Substitutions in a minibinder against a Paeniclostridium sordellii DUF3786 protein

The starting design was a 71-residue helical minibinder that rested its first and third helices against the DUF3786 domain-containing protein of Paeniclostridium sordellii. All structures and binding effects described here were computed, and none was measured.

Target sequence: IRFLINGIYKNQTNIYLSYKETAGGYVYYSNFKSRTIKPFINRYKDNCDLLKKHMEKIKAEKLDMGDISYKVSFLNEVYVVFILWYGDEEFEAEGNILFDSNINSYFNAEDLAVIPDIILNNLK

Starting binder: MSPEEQRQAEAQKRELRRLLRLFQEAVEAGSPEAARYAAEFRALHADYVRRLGPDASKAVRDLALRLRGMQ

The predicted pose of the binder on its target:
């Protein structure tokens, strides 16, 4: 695993998949949402400056999706996009977490769910 | 783009927003209509993208992203 993470050059596609669209992801989506997407929204929906500060600290790449969004490189192998919408009169605050389609076969749905959880736990 | 084409594009954008709101409400209510609203949204969005391209409007692109996150 360490060899694959450190020894494999990965080309980003910049084509992003939702967790549901990954192999097996549909089955585990409720758990994924509860452990990653919901905590992300709850932490940052009222404090976008904090999100910016945290993501800049880890040198995440700012993207032009939603109201604010960042792409995080995990061990130079998995690229995770965090997207936040602040909400308005029509919509509550919302968020999404996407993966670059270059994900490899060593990451099943349960393993993929762990990655954004780790990233979020390290945002301080 | 002509004024008429601009009005059509704005009307499609408003309808996409309406469908997204209906989808969100249906999901929260546990309604089977959620699947129908999502299908209608996807069809209208595909038509919009076919006519104007996937990046013609950040607002439309963002609506599609929001639907993906709610499903």
């Amino acid at each position: 695993i360490r060899f694959l993470i450190n020894g494999i050059y990965k080309n980003q596609t910049n084509i992003y998949l939702s967790y549901k669209e990954t192999a097996g992801g549909y089955v585990y989506y409720s758990n994924f949402k509860s452990r990653t997407i919901k905590p992300f929204i709850n932490r940052y929906k009222d404090n976008c400056d904090l999100l910016k500060k945290h993501m800049e600290k880890i040198k995440a790449e700012k993207l032009d999706m939603g109201d604010i969004s960042y792409k995080v490189s995990f061990l130079n192998e998995v690229y995770v996009v965090f997207i936040l919408w602040y909400g308005d009169e029509e919509f509550e605050a919302e968020g999404n977490i996407l993966f670059d389609s270059n994900i490899n076969s060593y990451f099943n749905a349960e393993d993929l769910a762990v990655i954004p959880d780790i990233i979020l736990n390290n945002l301080k | 783009m002509s004024p008429e084409e601009q009005r059509q594009a704005e009307a499609q954008k408003r309808e996409l927003r309406r469908l997204l709101r209906l989808f969100q409400e249906a999901v929260e209510a546990g309604s089977p209509e959620a699947a129908r609203y999502a299908a209608e949204f996807r069809a209208l969005h595909a038509d919009y993208v076919r006519r104007l391209g996937p990046d013609a409007s950040k607002a439309v692109r963002d609506l599609a992203l929001r639907l993906r996150g709610m499903q």

Helix 1 lay along an acidic target loop. Binder Arg17 formed salt bridges with the loop's Asp88 and Glu90, binder Leu20 and Arg21 leaned on its Phe91, and binder Glu28 sat near its Glu92. On helix 3, Leu65 and Arg66 covered target Trp85, while Arg61 and Arg68 paired with target Asp64 and Glu21. Each design was made from, and compared with, the best so far, called the current lead.

1. Arg17Pro/Gln24Trp lowered predicted affinity, so the starting design remained the current lead. On helix 1, Arg17 had paired with the acidic loop, and Gln24 had only grazed target Phe91 and Glu92. No reliable binding pose emerged. Proline removes the charge and tends to break helices, although the bulky tryptophan may also have contributed.

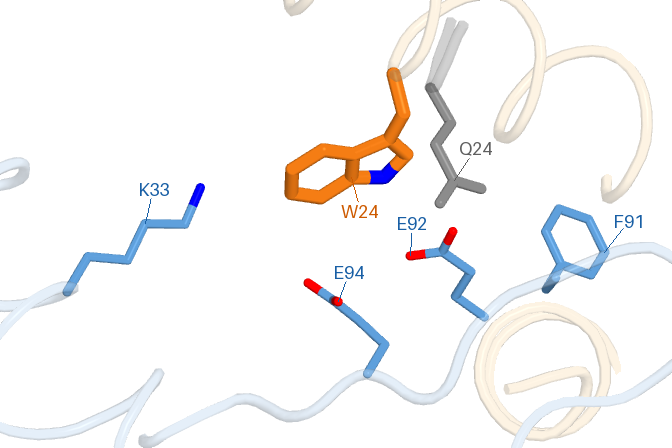
Gln24Trp overlaid on the earlier pose near target Phe91, Glu92 and Glu94, with the old side chain gray, the new one orange and target residues blue. Each close-up shows one of several predicted models, with close polar atoms joined by dashes; the discussion ignores those that don't recur across predictions.

2. With Gln12Tyr/Gly69Ala, predicted affinity rose sharply, and both substitutions were kept. Position 12 on helix 1 made no stable contact before or after. On helix 3, Gly69 had hardly reached the target, whereas Ala69 nestled against target Trp85, Glu94 and Asn96. Binder Gln24 also gained a hydrogen bond to the backbone of target Glu90. A methyl group that fills a small gap and steadies the helix is the likelier explanation, though it was not tested alone.

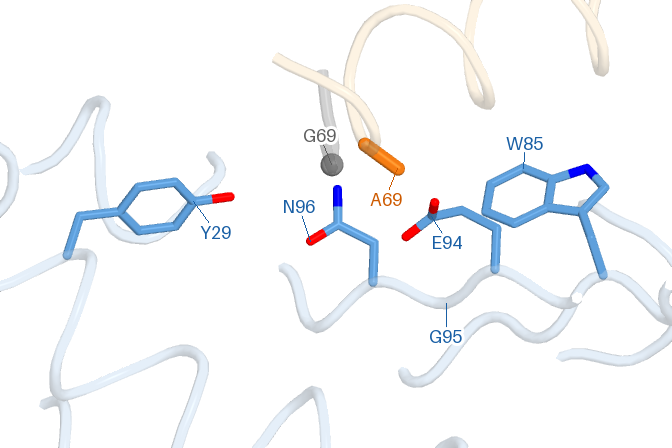
Gly69Ala with target Tyr29, Trp85, Glu94, Gly95 and Asn96.

3. Glu28Asn raised predicted affinity and was carried forward. The helix 1 glutamate had held a negative charge close to target Glu92. Neutral asparagine hydrogen-bonded to that carboxylate instead, apparently turning a repulsion into an attraction.

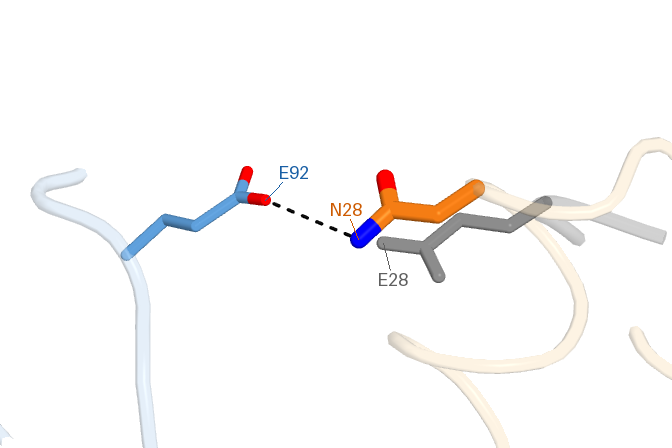
Glu28Asn beside target Glu92.

4. Predicted affinity fell with Arg17Glu, which was discarded. Both side chains rested on target Phe91, but the salt bridge to target Glu90 gave way to two neighbouring negative charges, the probable cause. Binder Arg66 also lost its hydrogen bond to the backbone of target Tyr86.

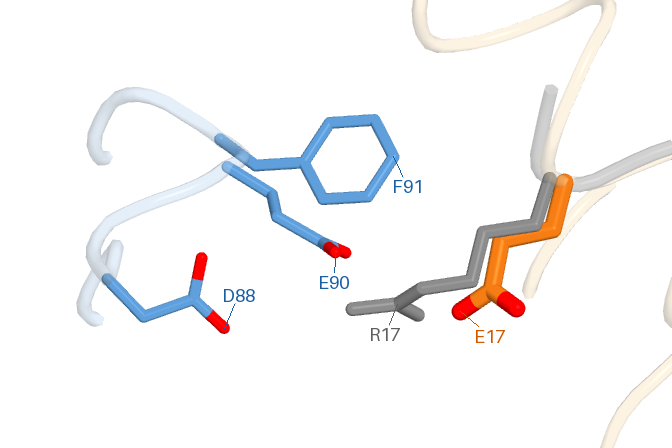
Arg17Glu with target Asp88, Glu90 and Phe91.

5. Ser31Asp/Ala64Gly left predicted affinity essentially unchanged, and the current lead stayed. Neither binder position, 31 in a loop or 64 on helix 3, held a lasting target contact before or after, which fits the result.

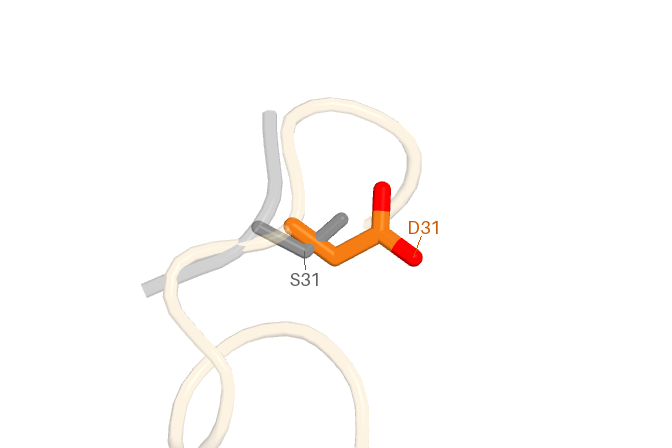
Ser31Asp, with no target residue near enough to draw.

6. Ala9Val/Asn28Glu/Ala59Arg/Ala69Gly brought a steep fall in predicted affinity and was dropped. The variant could not be placed reliably. Binder positions 9 and 59 had been outside the interface, while the other substitutions restored the acid near target Glu92 and removed the methyl against target Trp85. Those reversions are the natural suspects.

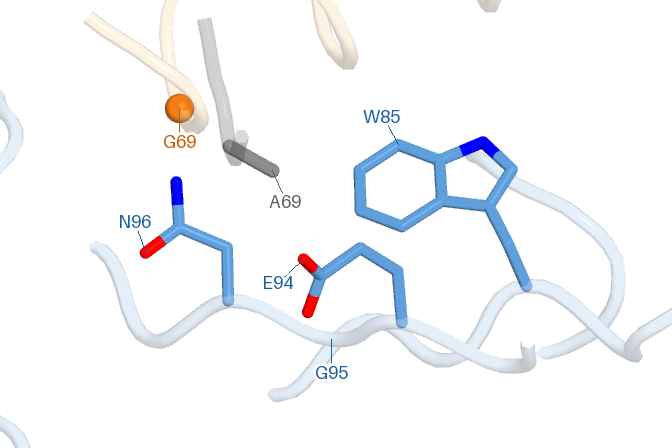
Ala69Gly with target Trp85, Glu94, Gly95 and Asn96.

7. Predicted affinity fell heavily for Asn28His/Leu65Asn/Ala69His/Gln71Leu, and none was kept. With no dependable pose, only the old contacts offer clues. Binder Leu65 had lain against target Met65 and Trp85, a hydrophobic patch ill suited to asparagine, and histidine may have crowded the space Ala69 occupied. The Asn28 hydrogen bond was also at risk, whereas terminal Gln71 had bonded to target Lys20 through its backbone.

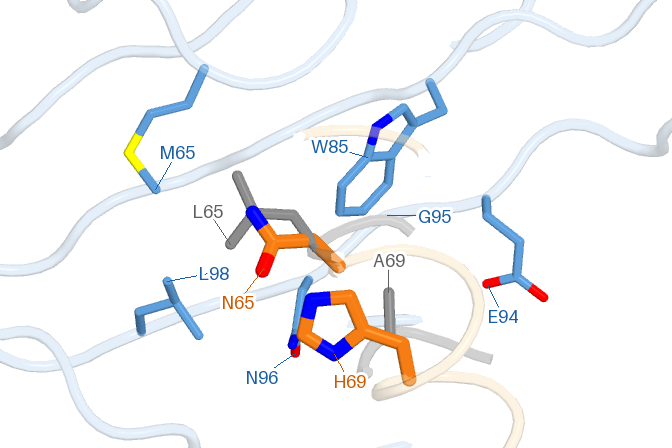
Ala69His and Leu65Asn near target Met65, Trp85, Glu94 and Asn96.

8. Arg21Pro/Asn28Tyr/Arg61Ala/Arg68His sent predicted affinity far below that of the current lead. The three arginines had formed salt bridges with target Glu90, Asp64 and Glu21, respectively, and Asn28 had bonded to target Glu92. Replacing them all while putting proline into helix 1 could well explain why no convincing complex appeared.

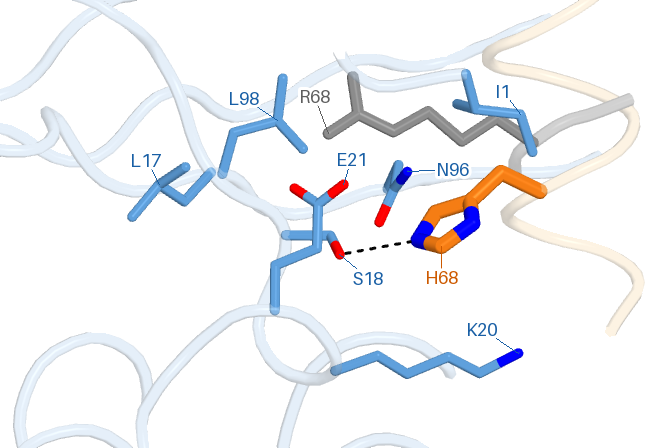
Arg68His near target Leu17, Ser18, Lys20 and Glu21.

9. A large fall in predicted affinity followed Arg17Phe/Asn28Ser/Asp62Glu/Leu65Phe, which was set aside. Its pose was uncertain. Phenylalanine could not replace the Arg17 salt bridge to target Glu90. On helix 3, Asp62 had hydrogen-bonded to target Trp85 and the backbone of target Gly66, with Leu65 alongside, so larger side chains may have disturbed that fit.

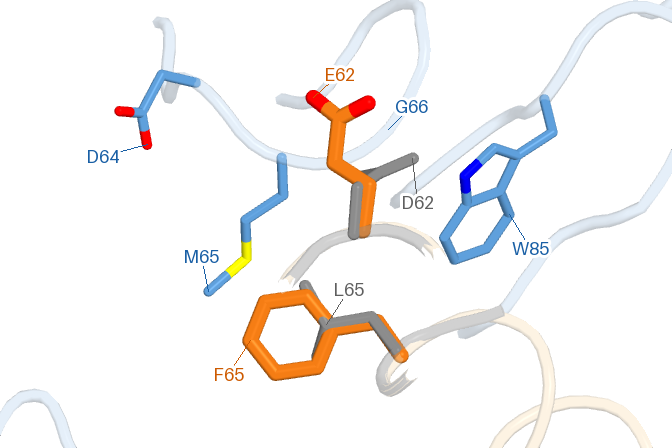
Asp62Glu and Leu65Phe overlaid on the earlier pose, with target Asp64, Met65, Gly66 and Trp85.

10. Predicted affinity rose with Arg21Tyr/Asn28Lys/Arg61Val/Asp62Tyr, making it the current lead. Binder Lys28 formed a salt bridge with target Glu92 in place of a hydrogen bond. Tyr62 gave up the aspartate's hydrogen bonds but spread across target Gly66, Asp67 and Trp85, and hydrogen-bonded to Asp67. Tyr21 stayed against target Glu90 and Phe91 without the arginine's salt bridge, and Val61 lost contact with target Asp64. The gains seem to have outweighed the two lost salt bridges, but no single substitution can take the credit.

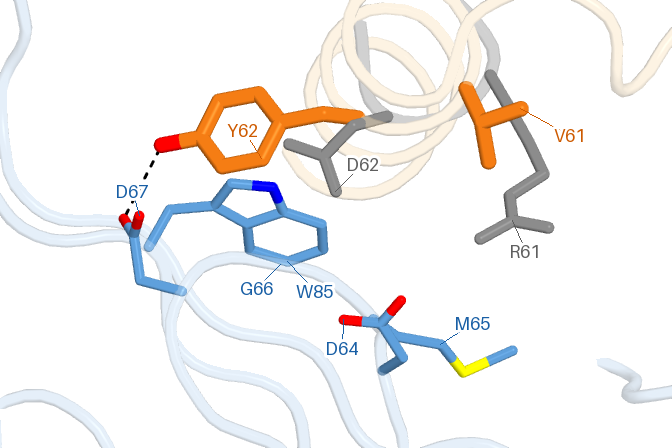
Asp62Tyr and Arg61Val near target Asp64, Gly66, Asp67 and Trp85.

11. Leu20Ile/Arg66His cut predicted affinity sharply and was not retained. Binder Leu20 had touched target Phe91. Arg66 had reached from helix 3 across target Trp85 and Phe91 to hydrogen-bond with the backbones of target Tyr86 and Glu92. Histidine is probably too short for that role, but no reliable pose emerged and either substitution could have been responsible.

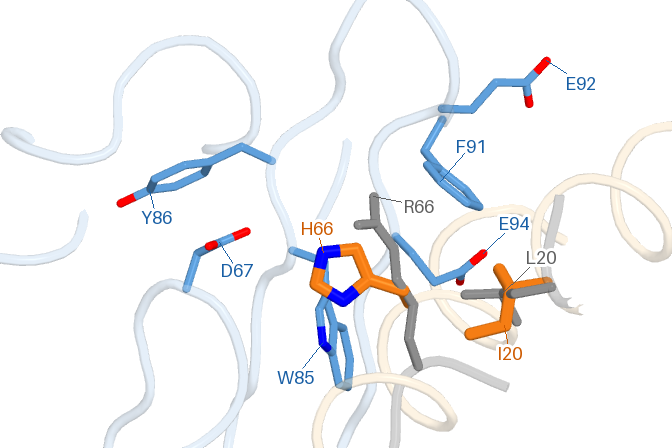
Arg66His and Leu20Ile overlaid on the earlier pose near target Trp85, Tyr86, Phe91 and Glu92.

12. For Leu22Asp/Leu52Phe/Tyr62Asn/Ala69Leu, predicted affinity fell a long way, and the current lead held. The binding mode was unresolved. Asparagine removed the ring lying over target Asp67 and Trp85, and leucine may have overfilled the Ala69 site. Leu22 and Leu52, on helices 1 and 2, had made no stable target contact, though replacing them could have affected the binder's fold.

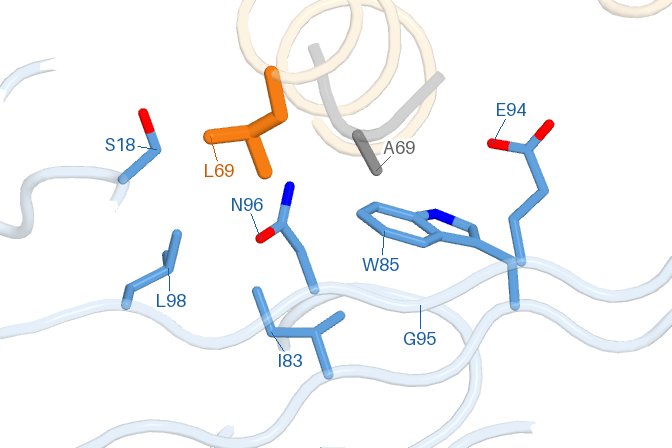
Ala69Leu near target Ile83, Trp85, Glu94 and Asn96.

13. Tyr21Arg/Ala69Leu lowered predicted affinity greatly and was rejected. No trustworthy pose remained. Binder Tyr21 had rested on target Glu90 and Phe91, but so had arginine in earlier leads. Suspicion therefore falls mainly on leucine being too large for the space beside target Trp85, Glu94 and Asn96.

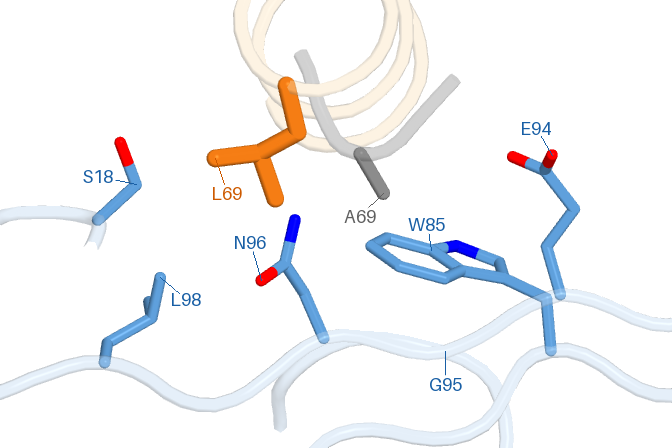
Ala69Leu near target Trp85, Glu94, Asn96 and Leu98.

14. Predicted affinity fell steeply with Gln24Arg/Tyr62Asn, so neither was kept. Binder Arg24 retained the contacts with target Phe91 and the Glu90 backbone, and exchanged a backbone hydrogen bond at target Glu92 for a salt bridge. Binder Lys28, however, lost its own bridge to that residue. Asn62 touched and hydrogen-bonded to target Gly66 but no longer reached Asp67 or Trp85, and binder Met70 shifted from target Glu94 to Phe91. The design apparently just swapped salt bridges while giving up aromatic packing.

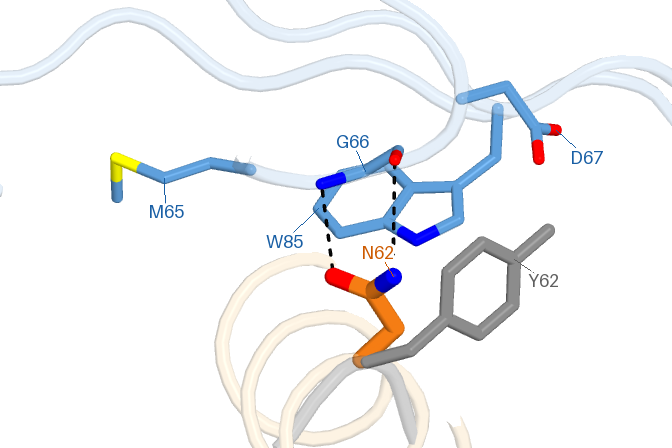
Tyr62Asn with target Met65, Gly66, Asp67 and Trp85.

15. Tyr21Arg/Lys28Ile/Tyr62Lys/Ala69Ile produced a large drop in predicted affinity and went no further. Its placement on the target was unreliable. It removed both the charge paired with target Glu92 and the ring on target Trp85, and put a branched side chain in the Ala69 site. Any of these could have contributed.

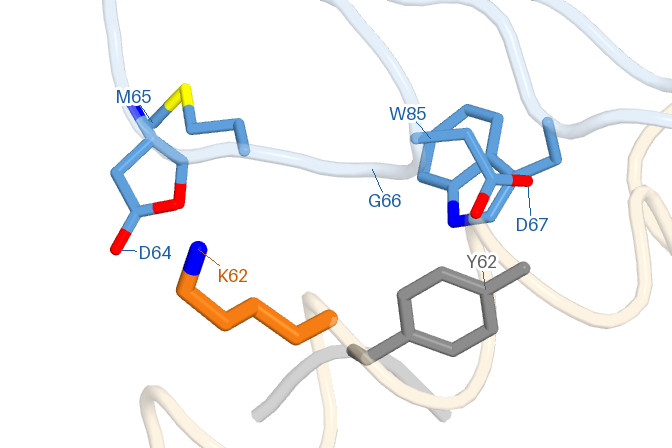
Tyr62Lys overlaid on the earlier pose near target Asp64, Gly66, Asp67 and Trp85.

16. With Leu20Ile alone, predicted affinity fell sharply, and leucine was retained. It had sat against target Phe91, while the variant found no clear pose. Isoleucine is just as large but branches closer to the backbone, so shape or helix preference may matter here. That contact alone does not explain the size of the fall. The result also means design 11 says little about Arg66His.

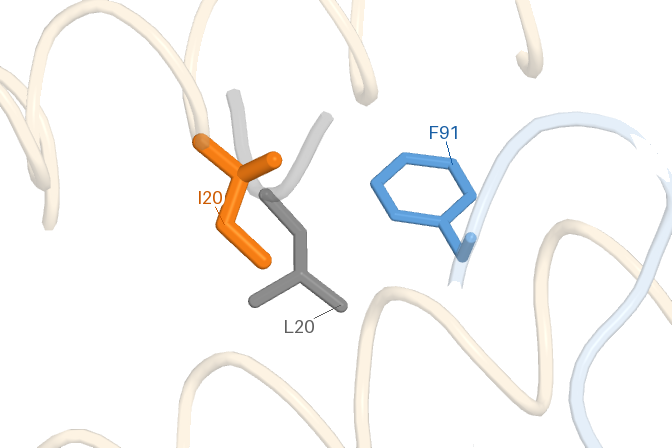
Leu20Ile beside target Phe91.

17. Leu20His/Tyr21Leu/Leu65Met/Ala69Gly drove predicted affinity far down, leaving the current lead in place. Binder Leu20 and Tyr21 had covered target Phe91, and Leu65 and Ala69 had flanked target Trp85. Altering the packing at both aromatic residues plausibly explains the lack of a dependable pose.

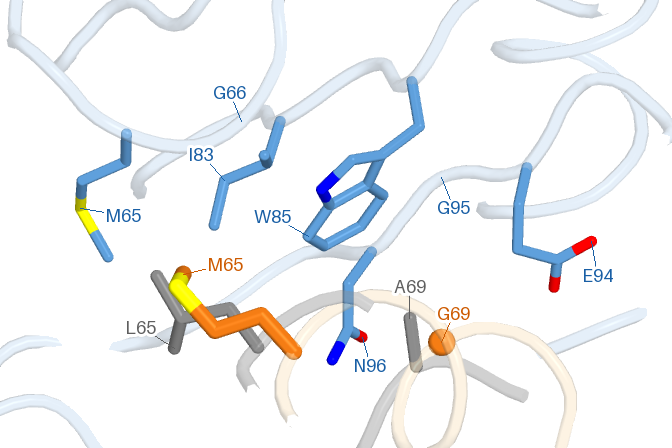
Ala69Gly and Leu65Met near target Met65, Trp85, Glu94 and Asn96.

Design 10 was the best overall, with a confidently modelled interface and predicted affinity far above the start. It carried Gln12Tyr/Arg21Tyr/Glu28Lys/Arg61Val/Asp62Tyr/Gly69Ala.

Final binder: MSPEEQRQAEAYKRELRRLLYLFQEAVKAGSPEAARYAAEFRALHADYVRRLGPDASKAVVYLALRLRAMQ

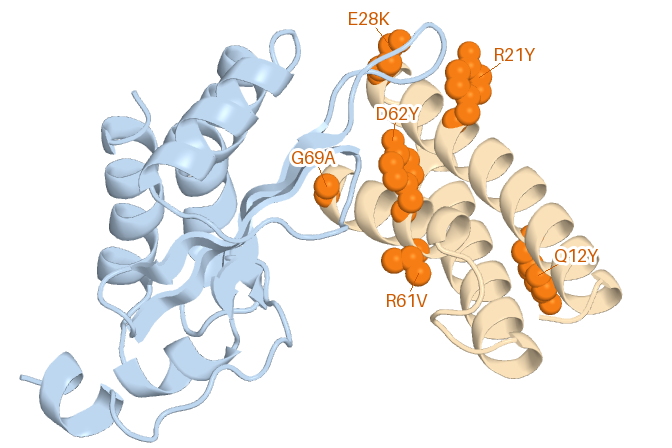
The final complex, with the target pale blue, the binder pale orange and side chains that differ from the start as orange spheres.

On helix 1, the predictions favor a binder that surrounds target Phe91 and complements the acids beside it. That means leucine rather than isoleucine at 20, arginine at 17, and lysine or a neutral hydrogen-bond donor at 28, supported by Tyr21 and Gln24.

On helix 3, they favor covering target Trp85 with tyrosine at 62, leucine at 65 and a small alanine at 69, while Arg66 holds the target backbone and Arg68 pairs with target Glu21. These preferences are less certain because they come from combined substitutions. The predictions argue against acids at binder positions 17 and 28 and, more tentatively, against proline in helix 1, losing the ring at 62, and either glycine or a bulky side chain at 69.